Engineer: The starting design is an antibody Fv against a DUF7006 family protein from Enterococcus casseliflavus.

Target: MIEIVNNDVFDNAEAYFEYFDKKCVELGKYERNYKVVEEIKKICGEMLEAINAITPDTFFNSVSKILGYDARLQILIEMANEFPMLSSEQVIELSRKEYKSYSKELCGYFLKDVVPHSLYFSVN

Starting design: VH: DVQLQESGPSLVKPSQTLSLTCSVTGDSITSRAWSWIRKFPGNRLEYMGYVLRSGIPFYNPSLKSRISITRDTSKNQYYLDLNSVTTEDTATYYCANLSLEYWGQGTLVTVSA VL: DIVLTQSPATLSVTPGNSVSLSCRASQSVDNALHWYQQKSHESPRLLIKAANTLDSGIPSRFSGSGSGTDFTLSINSVETEDFGMYFCQQLNDRPFTFGGGTKLEIK

Predicted starting complex, target first:
């Protein structure tokens, strides 16, 4: 199982996406962050599509996708906040590398210990 | 105003685990990513690794089998554990934020029999 | 790992003169390069962010230039408090490596 990267607790989906709307407003105060804001909105849209596509047959895969999107969003925002001196392109690339390392490490643990009973997950 | 302070032993024996604490004031440790850096004799700096806000770490591949970076949010502290040390691990250890804008004062750790 | 090569290793200068310190990267780091000063018994101090942006409170006699693989830190009219070690660091790819440093000392 992929764990949620952010430990924040949200009352509902509306509060969850409102959190990212607020982050987009904060980041969007600076032009250098505009592509980061666009990337956040894109990932949120893809996450919403995955949520709306949940069926009993797709439940486990859909939950895994949603957890992956959450991790991508949190890492992207974190990199943007820690590196305000870097361009949006550099921040997005750093966040993708960070997420790729995270997903490979998690998959490695699952392969060793839980593969017969768990979903294998790879992120490129 | 973010401030960082390293604490821990100044002397560690070979094969033991080096354990350091960074105490953070002026900010919550869950609001930033935090890192460990060391400076060897001869002025060589090494970025050892960091822990993200989520608690997920990154470790320099040169150290990955020996290093652990963890945190305790209730104490607003994060930690370095470096296993199986040798005299080559003698260095001044610094805590800092991820982008190295804020640094602790540094603590010299000597690894000696 | 991206290797940063700083030159010269030691630079002797009379206060009042100007100097330039070099940092070369083994591959492009775009503008993701910082410069630090470290005086004896002190922690590193951030001087220059993203190749050419002075950090808050840094005197204007410091400047940075370059992009890609070749970077320069310039100090116009060196003052006695400027002596110490200078390091470059790249933030383009993990691990965020440092250069070997340049020691600036009184001539």
């Amino acid at each position: 199982m992929i764990e949620i990267v952010n430990n924040d607790v949200f009352d509902n989906a509306e509060a969850y996406f409102e959190y990212f709307d607020k982050k987009c407003v904060e980041l969007g105060k600076y032009e250098r962050n505009y592509k980061v804001v666009e990337e956040i909105k894109k990932i949120c849209g893809e996450m919403l599509e995955a949520i709306n596509a949940i069926t009993p047959d797709t439940f486990f895969n859909s939950v895994s996708k949603i957890l992956g999107y959450d991790a991508r969003l949190q890492i992207l925002i974190e990199m943007a906040n820690e590196f305000p001196m870097l361009s949006s392109e550099q921040v997005i690339e750093l966040s993708r590398k960070e997420y790729k390392s995270y997903s490979k490490e998690l998959c490695g643990y699952f392969l060793k210990d839980v593969v017969p009973h768990s979903l294998y997950f790879s992120v490129n | 105003d973010v401030q960082l302070q390293e604490s821990g032993p100044s002397l560690v024996k070979p094969s033991q685990t080096l354990s350091l604490t960074c105490s953070v004031t002026g900010d919550s440790i869950t609001s930033r990513a935090w890192s460990w850096i060391r400076k060897f004799p001869g002025n060589r700096l090494e970025y050892m690794g960091y822990v993200l806000r989520s608690g997920i770490p990154f470790y320099n591949p040169s150290l990955k089998s020996r290093i652990s970076i963890t945190r305790d949010t209730s104490k607003n502290q994060y930690y370095l554990d470096l296993n199986s040390v040798t005299t080559e691990d003698t260095a001044t250890y610094y805590c800092a934020n991820l982008s190295l804008e804020y640094w602790g004062q540094g603590t010299l750790v000597t690894v000696s029999a | 790992d991206i290797v940063l090569t700083q030159s010269p290793a030691t630079l002797s200068v009379t206060p009042g003169n100007s100097v330039s310190l070099s940092c070369r990267a083994s591959q492009s780091v775009d503008n993701a390069l910082h410069w630090y000063q470290q005086k004896s018994h002190e922690s590193p101090r951030l001087l220059i962010k993203a190749a050419n942006t002075l950090d808050s409170g840094i005197p204007s006699r410091f400047s940075g230039s370059g992009s890609g693989t070749d970077f320069t830190l310039s100090i116009n009219s060196v003052e006695t408090e400027d002596f110490g070690m200078y390091f470059c660091q790249q933030l383009n790819d993990r691990p965020f490596t440092f250069g070997g440093g340049t020691k600036l000392e009184i001539k």

How does it sit?

Analyst: All structures and outcomes here are model predictions, so experiments could show different binding effects. Numbering is sequential along each chain; H: and L: mark the binder's heavy and light chains, and unprefixed residues are the target's.

The heavy chain meets the helical glutamates E78, E82 and E98. The light chain covers M85, hydrogen-bonds to Q90 and forms salt bridges with K97 and E98. Both chains close around the loop residue F83.

Engineer: What happens with H:Y50→F and L:A50→V? The tyrosine rests on E98 and hydrogen-bonds to it, while the alanine lies against M85.

Analyst: The predicted effect is neutral, so the start remains the incumbent, our best design so far. The pose shifts, putting H:F50 against I75 and M79, while L:V50 stays on M85. New hydrophobic packing may offset lost contacts with E98, K97 and S101.

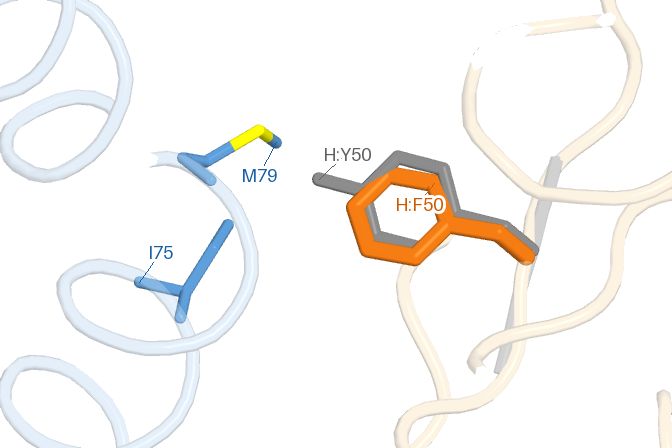
H:Y50→F near target I75 and M79, with the old binder laid onto the new pose, the old side chain gray, the new one orange and target residues blue. Dashes in these pictures mark polar contacts in a single prediction; the text counts only contacts that most of the models share.

Engineer: And H:L52→T with H:F58→Y? The leucine contacts E78 and E98; the phenylalanine has no consistent partner.

Analyst: This variant is far inferior by the score and is dropped. The model cannot place it reliably. Threonine is shorter and more polar than leucine and may leave a gap, though either edit could be responsible.

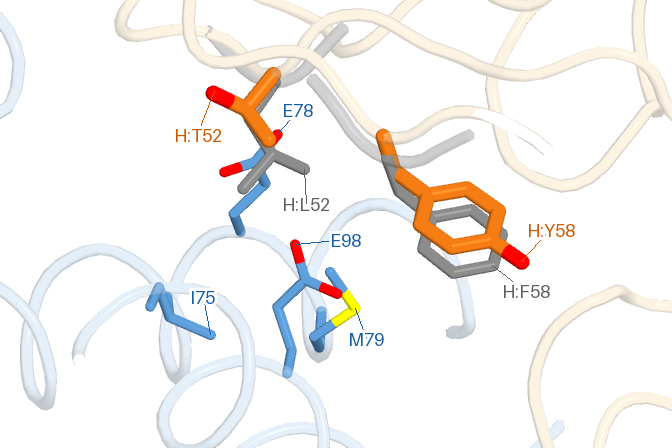
H:L52→T and H:F58→Y, with target I75, E78, M79 and E98.

Engineer: How about H:R53→Q and L:R94→T? H:R53 lies against E78 and bonds to it through its backbone. L:R94 forms the E98 salt bridge and hydrogen-bonds to S101 and the K97 backbone.

Analyst: The pair is expected to help, and becomes the incumbent. H:Q53 keeps both E78 contacts, while L:T94 simply rests on E98. H:Y50 gains M79, H:L52 trades E98 for I75, and H:S54 reaches Q74. Removing the bulky arginines may let CDR-H2 settle against the helix, outweighing the lost salt bridge.

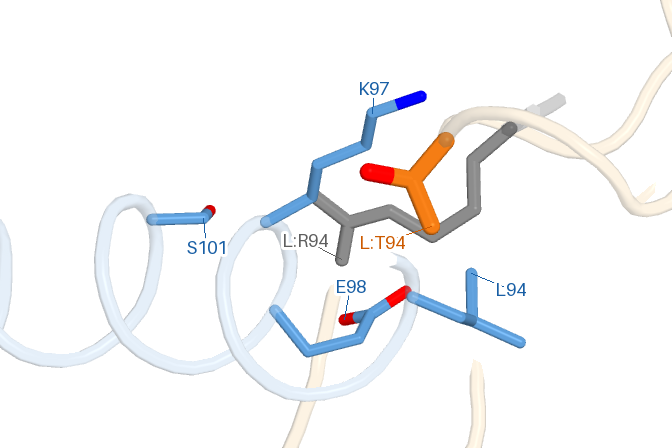
L:R94→T, with target L94, K97, E98 and S101.

Engineer: What about H:P57→T and L:L91→I? The proline grazes Y102, and the leucine now contacts F83 and L86.

Analyst: This is expected to be a stronger binder, so both edits carry forward. Each new residue keeps the same partners, and H:S54 picks up N6. Isoleucine's branching might fit the hydrophobic loop better, but the contacts don't really explain the gain.

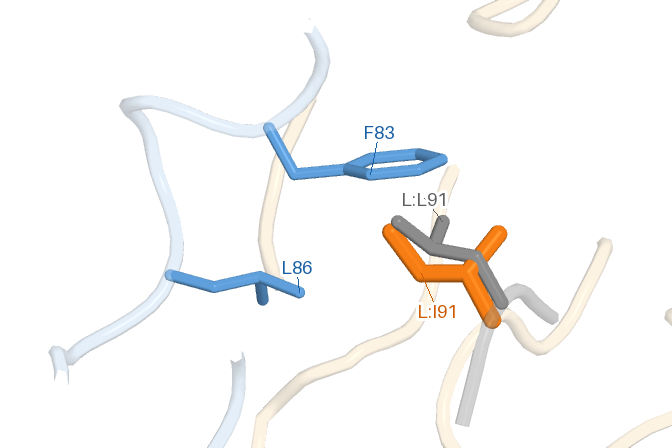
L:L91→I, with target F83 and L86.

Engineer: Take H:A33→G, H:Y50→F and L:T53→I. The alanine now only brushes E78 and E82, the tyrosine contacts M79 and hydrogen-bonds to E98, and the threonine has no regular contact.

Analyst: By the model, this variant is more likely to bind, and it takes over as incumbent. H:G33 makes a backbone hydrogen bond to E82, H:F50 lies against M79 and E98, and L:I53 skims M85. The N6 contact disappears, as does one between H:L98 and M79. Losing the methyl may let the backbone approach E82, but the three edits share the credit.

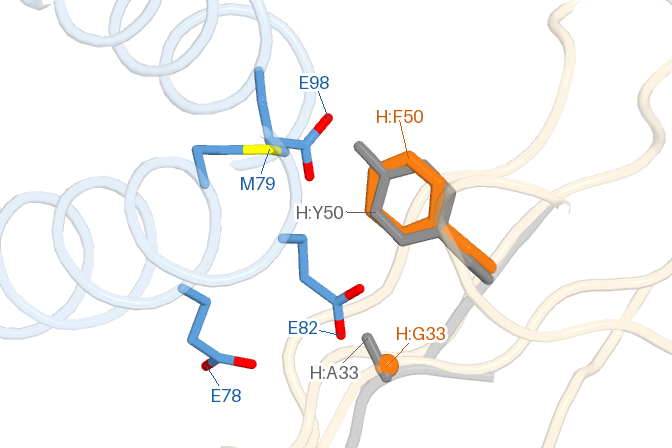
H:Y50→F and H:A33→G, with target E78, M79, E82 and E98.

Engineer: What do H:L100→G and L:A50→G do? The leucine makes no lasting target contact, and the alanine sits on M85.

Analyst: The predicted effect is positive, and both join the incumbent. H:G100 stays off the target, L:G50 only grazes M85, and H:F58 eases off E98. L:N31 gains a hydrogen bond to the M85 backbone. Perhaps the extra room lets that loop come closer, though H:G100 could also act indirectly.

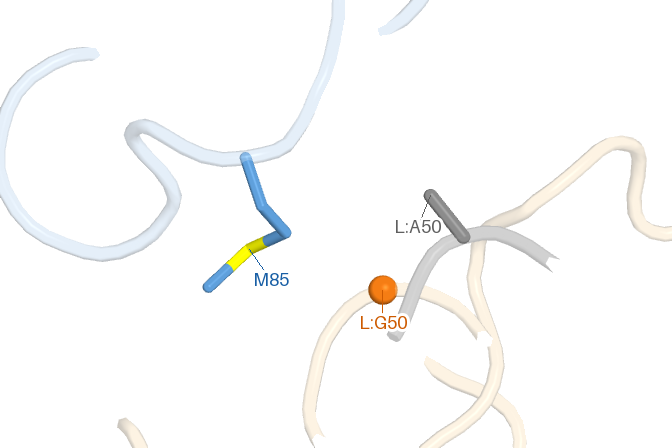
L:A50→G, with target M85.

Engineer: Consider H:G33→N and L:F96→V. The glycine supplies the backbone bond to E82, and the phenylalanine presses on F83 and L94.

Analyst: They are expected to hurt badly, so the incumbent stays. No dependable pose emerges. Asparagine could crowd E82, and valine is probably too short to replace the ring between two hydrophobic partners.

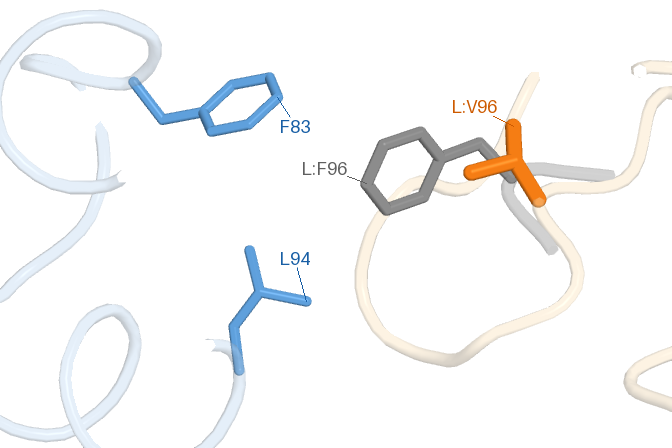
L:F96→V laid onto the earlier design's pose, with target F83 and L94.

Engineer: And H:F58→Y with L:D30→Q? The ring lightly touches E98 and S101, and the aspartate rests against Q90.

Analyst: By the score it is about level, and neither edit is kept. H:Y58 sits more firmly on E98 and S101, while L:Q30 stays against Q90. Tyrosine seems tolerated here, which points toward H:L52→T as the earlier problem, albeit in a different background.

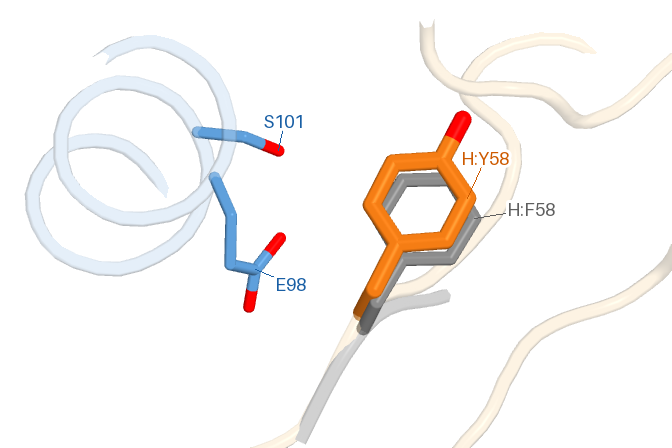
H:F58→Y, with target E98 and S101.

Engineer: How do H:L98→F and L:F96→H fare? Both old residues contact F83, the leucine also meeting E82 and the phenylalanine L94.

Analyst: The variant is expected to be a much weaker binder and is set aside. H:F98 adds M79, but H:F50 loses M79 and E98. L:H96 leaves F83 and L94 and hydrogen-bonds to E98. The larger heavy-chain residue may displace its neighbour, and new polar bonds apparently cannot replace the lost packing.

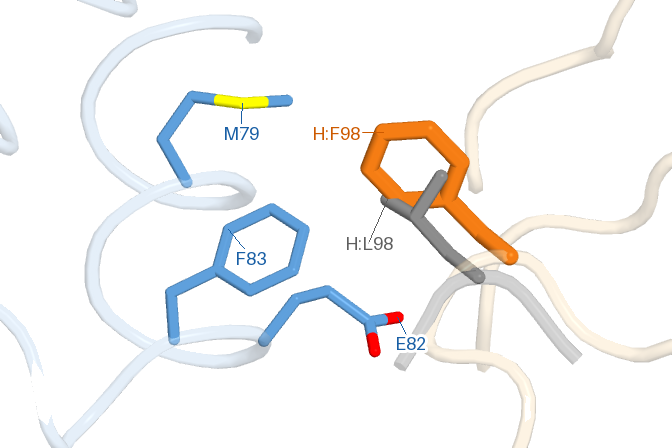
H:L98→F, with target M79, E82 and F83.

Engineer: What of H:L52→R, L:N92→G and L:F96→R? The leucine covers I75 and E78, the asparagine brushes L94 and K97, and the phenylalanine holds F83 and L94.

Analyst: The predicted effect is strongly negative, leaving the incumbent unchanged. H:R52 forms salt bridges with E78, E82 and E98, L:R96 pairs with E82, and L:G92 bonds to K97 through its backbone. However, L:R96 and H:L98 no longer cover F83, and H:G33 loses its E82 bond. Burying charges costs their hydration, and these salt bridges probably fail to repay that and the disrupted packing.

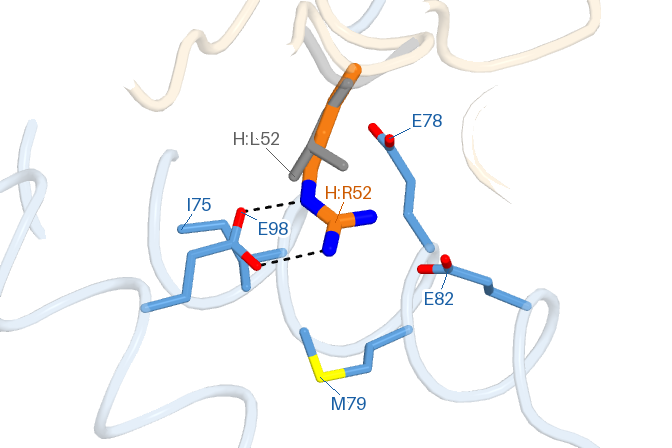
H:L52→R, with target I75, E78, M79, E82 and E98.

Engineer: Suppose we take H:F50→Y, L:I91→L and L:D93→S. The ring contacts M79 and E98, the isoleucine F83 and L86, and the aspartate forms a salt bridge with K97.

Analyst: That is far less likely to bind, by the model, and is not adopted. H:Y50 regains its E98 hydrogen bond, but L:L91 loses L86 and L:S93 only skims L94 and K97. The missing salt bridge is a plausible cause, although the other two edits also undo parts of earlier improvements.

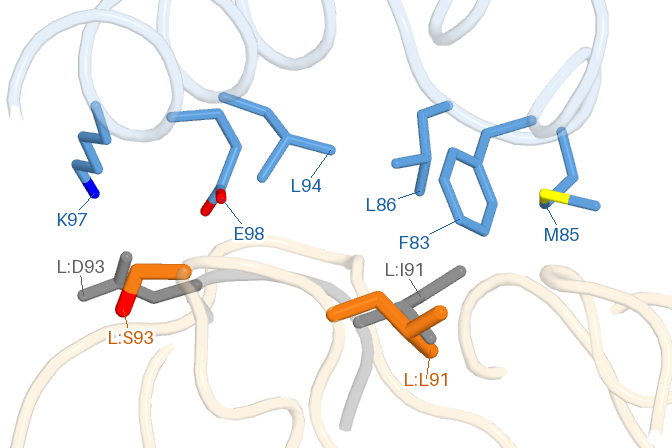
L:I91→L and L:D93→S, with target F83, M85, L86, L94, K97 and E98.

Engineer: What comes of H:L52→N and H:Q53→Y? The leucine lies on I75 and E78, and the glutamine rests on E78 with a backbone bond to it.

Analyst: By the score this is greatly inferior, and the incumbent stands. Its placement is too uncertain to read contacts. Asparagine is a poor partner for I75, and tyrosine may crowd the helix. As with threonine and arginine, a polar replacement for H:L52 accompanies a large loss.

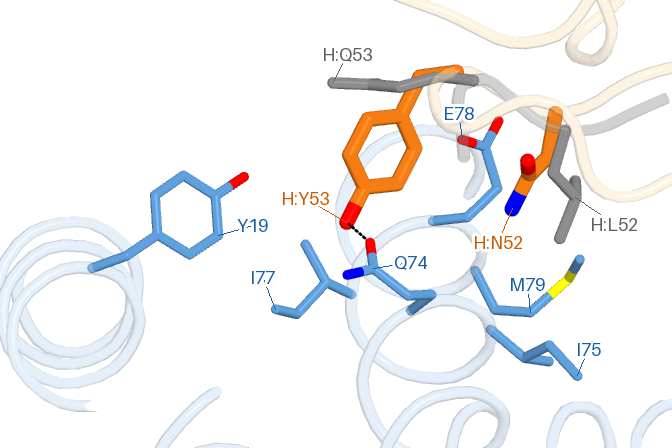
H:Q53→Y and H:L52→N, with target Y19, Q74, I75, I77, E78 and M79.

Engineer: And H:S99→Y with L:A32→D? The serine just reaches E82 and F83, and the alanine just reaches L86 and Q90.

Analyst: These are expected to hurt severely and are discarded. The model finds no convincing arrangement. Light contact need not mean spare room: tyrosine may clash, while aspartate would put a charge beside hydrophobic L86.

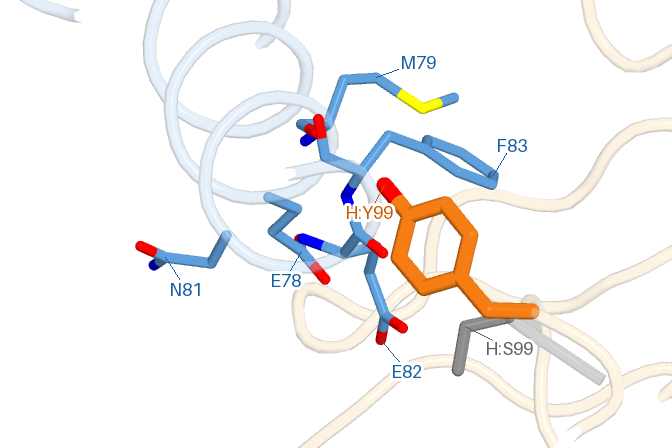
H:S99→Y laid onto the earlier design's pose, with target E78, M79, N81, E82 and F83.

Engineer: How about H:S54→I, L:A32→G and L:G50→A? The serine contacts Q74 and bonds to E78 through both backbone and side chain. The alanine grazes L86 and Q90, and the glycine grazes M85.

Analyst: This is expected to be a weaker binder, so the incumbent holds. H:I54 lies against Q74 and I75 but loses the E78 bonds, and H:I56 leaves A71. L:G32 changes little, and L:A50 sits on M85 again. The lost hydrogen bonds may matter more than the added packing, though no edit is isolated.

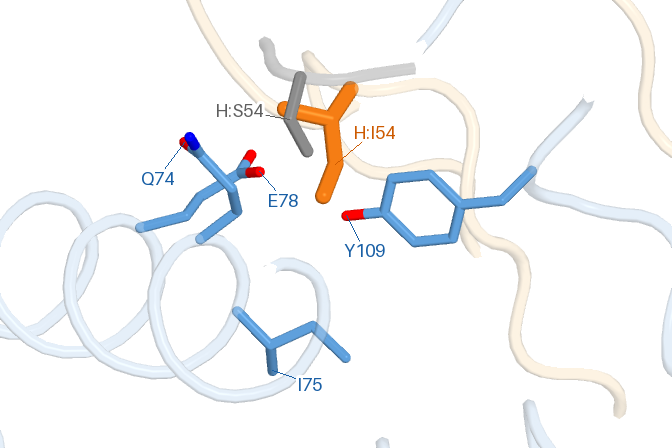
H:S54→I, with target Q74, I75, E78 and Y109.

Engineer: Which design is best overall?

Analyst: The incumbent carrying H:A33→G, H:Y50→F, H:R53→Q, H:P57→T, H:L100→G, L:A50→G, L:T53→I, L:L91→I and L:R94→T. It is far superior to the start by the score, with a confidently predicted interface.

Final design: VH: DVQLQESGPSLVKPSQTLSLTCSVTGDSITSRGWSWIRKFPGNRLEYMGFVLQSGITFYNPSLKSRISITRDTSKNQYYLDLNSVTTEDTATYYCANLSGEYWGQGTLVTVSA VL: DIVLTQSPATLSVTPGNSVSLSCRASQSVDNALHWYQQKSHESPRLLIKGANILDSGIPSRFSGSGSGTDFTLSINSVETEDFGMYFCQQINDTPFTFGGGTKLEIK

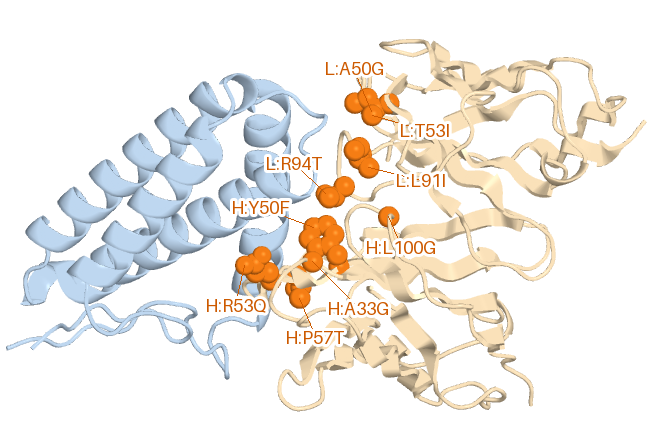
The whole final complex, with the target pale blue, the binder pale orange and side chains that differ from the start as orange spheres.

Engineer: So what does this target want from a binder?

Analyst: The predictions favor hydrophobic packing edged by well-placed polar contacts, though the edits come in groups, so individual roles are inferred. H:L98, L:I91 and aromatic L:F96 surround F83, while L:H34 and L:K49 cover M85. Hydrophobic H:F50, H:L52 and H:I56 cover M79, I75, A71 and Y102.

For polar contacts, they favor backbone bonds from H:G33 to E82 and H:Q53 to E78, a small hydroxyl side chain at H:S54 for E78, an amide at L:N31 for M85 and Q90, and acidic L:D93 opposite K97.

They argue against polar replacements for H:L52, shrinking or adding polarity to L:F96, and extra bulk at H:G33, H:L98, H:S99 or L:A32. Despite the site's glutamates, they also disfavor adding arginines at the expense of hydrophobic packing.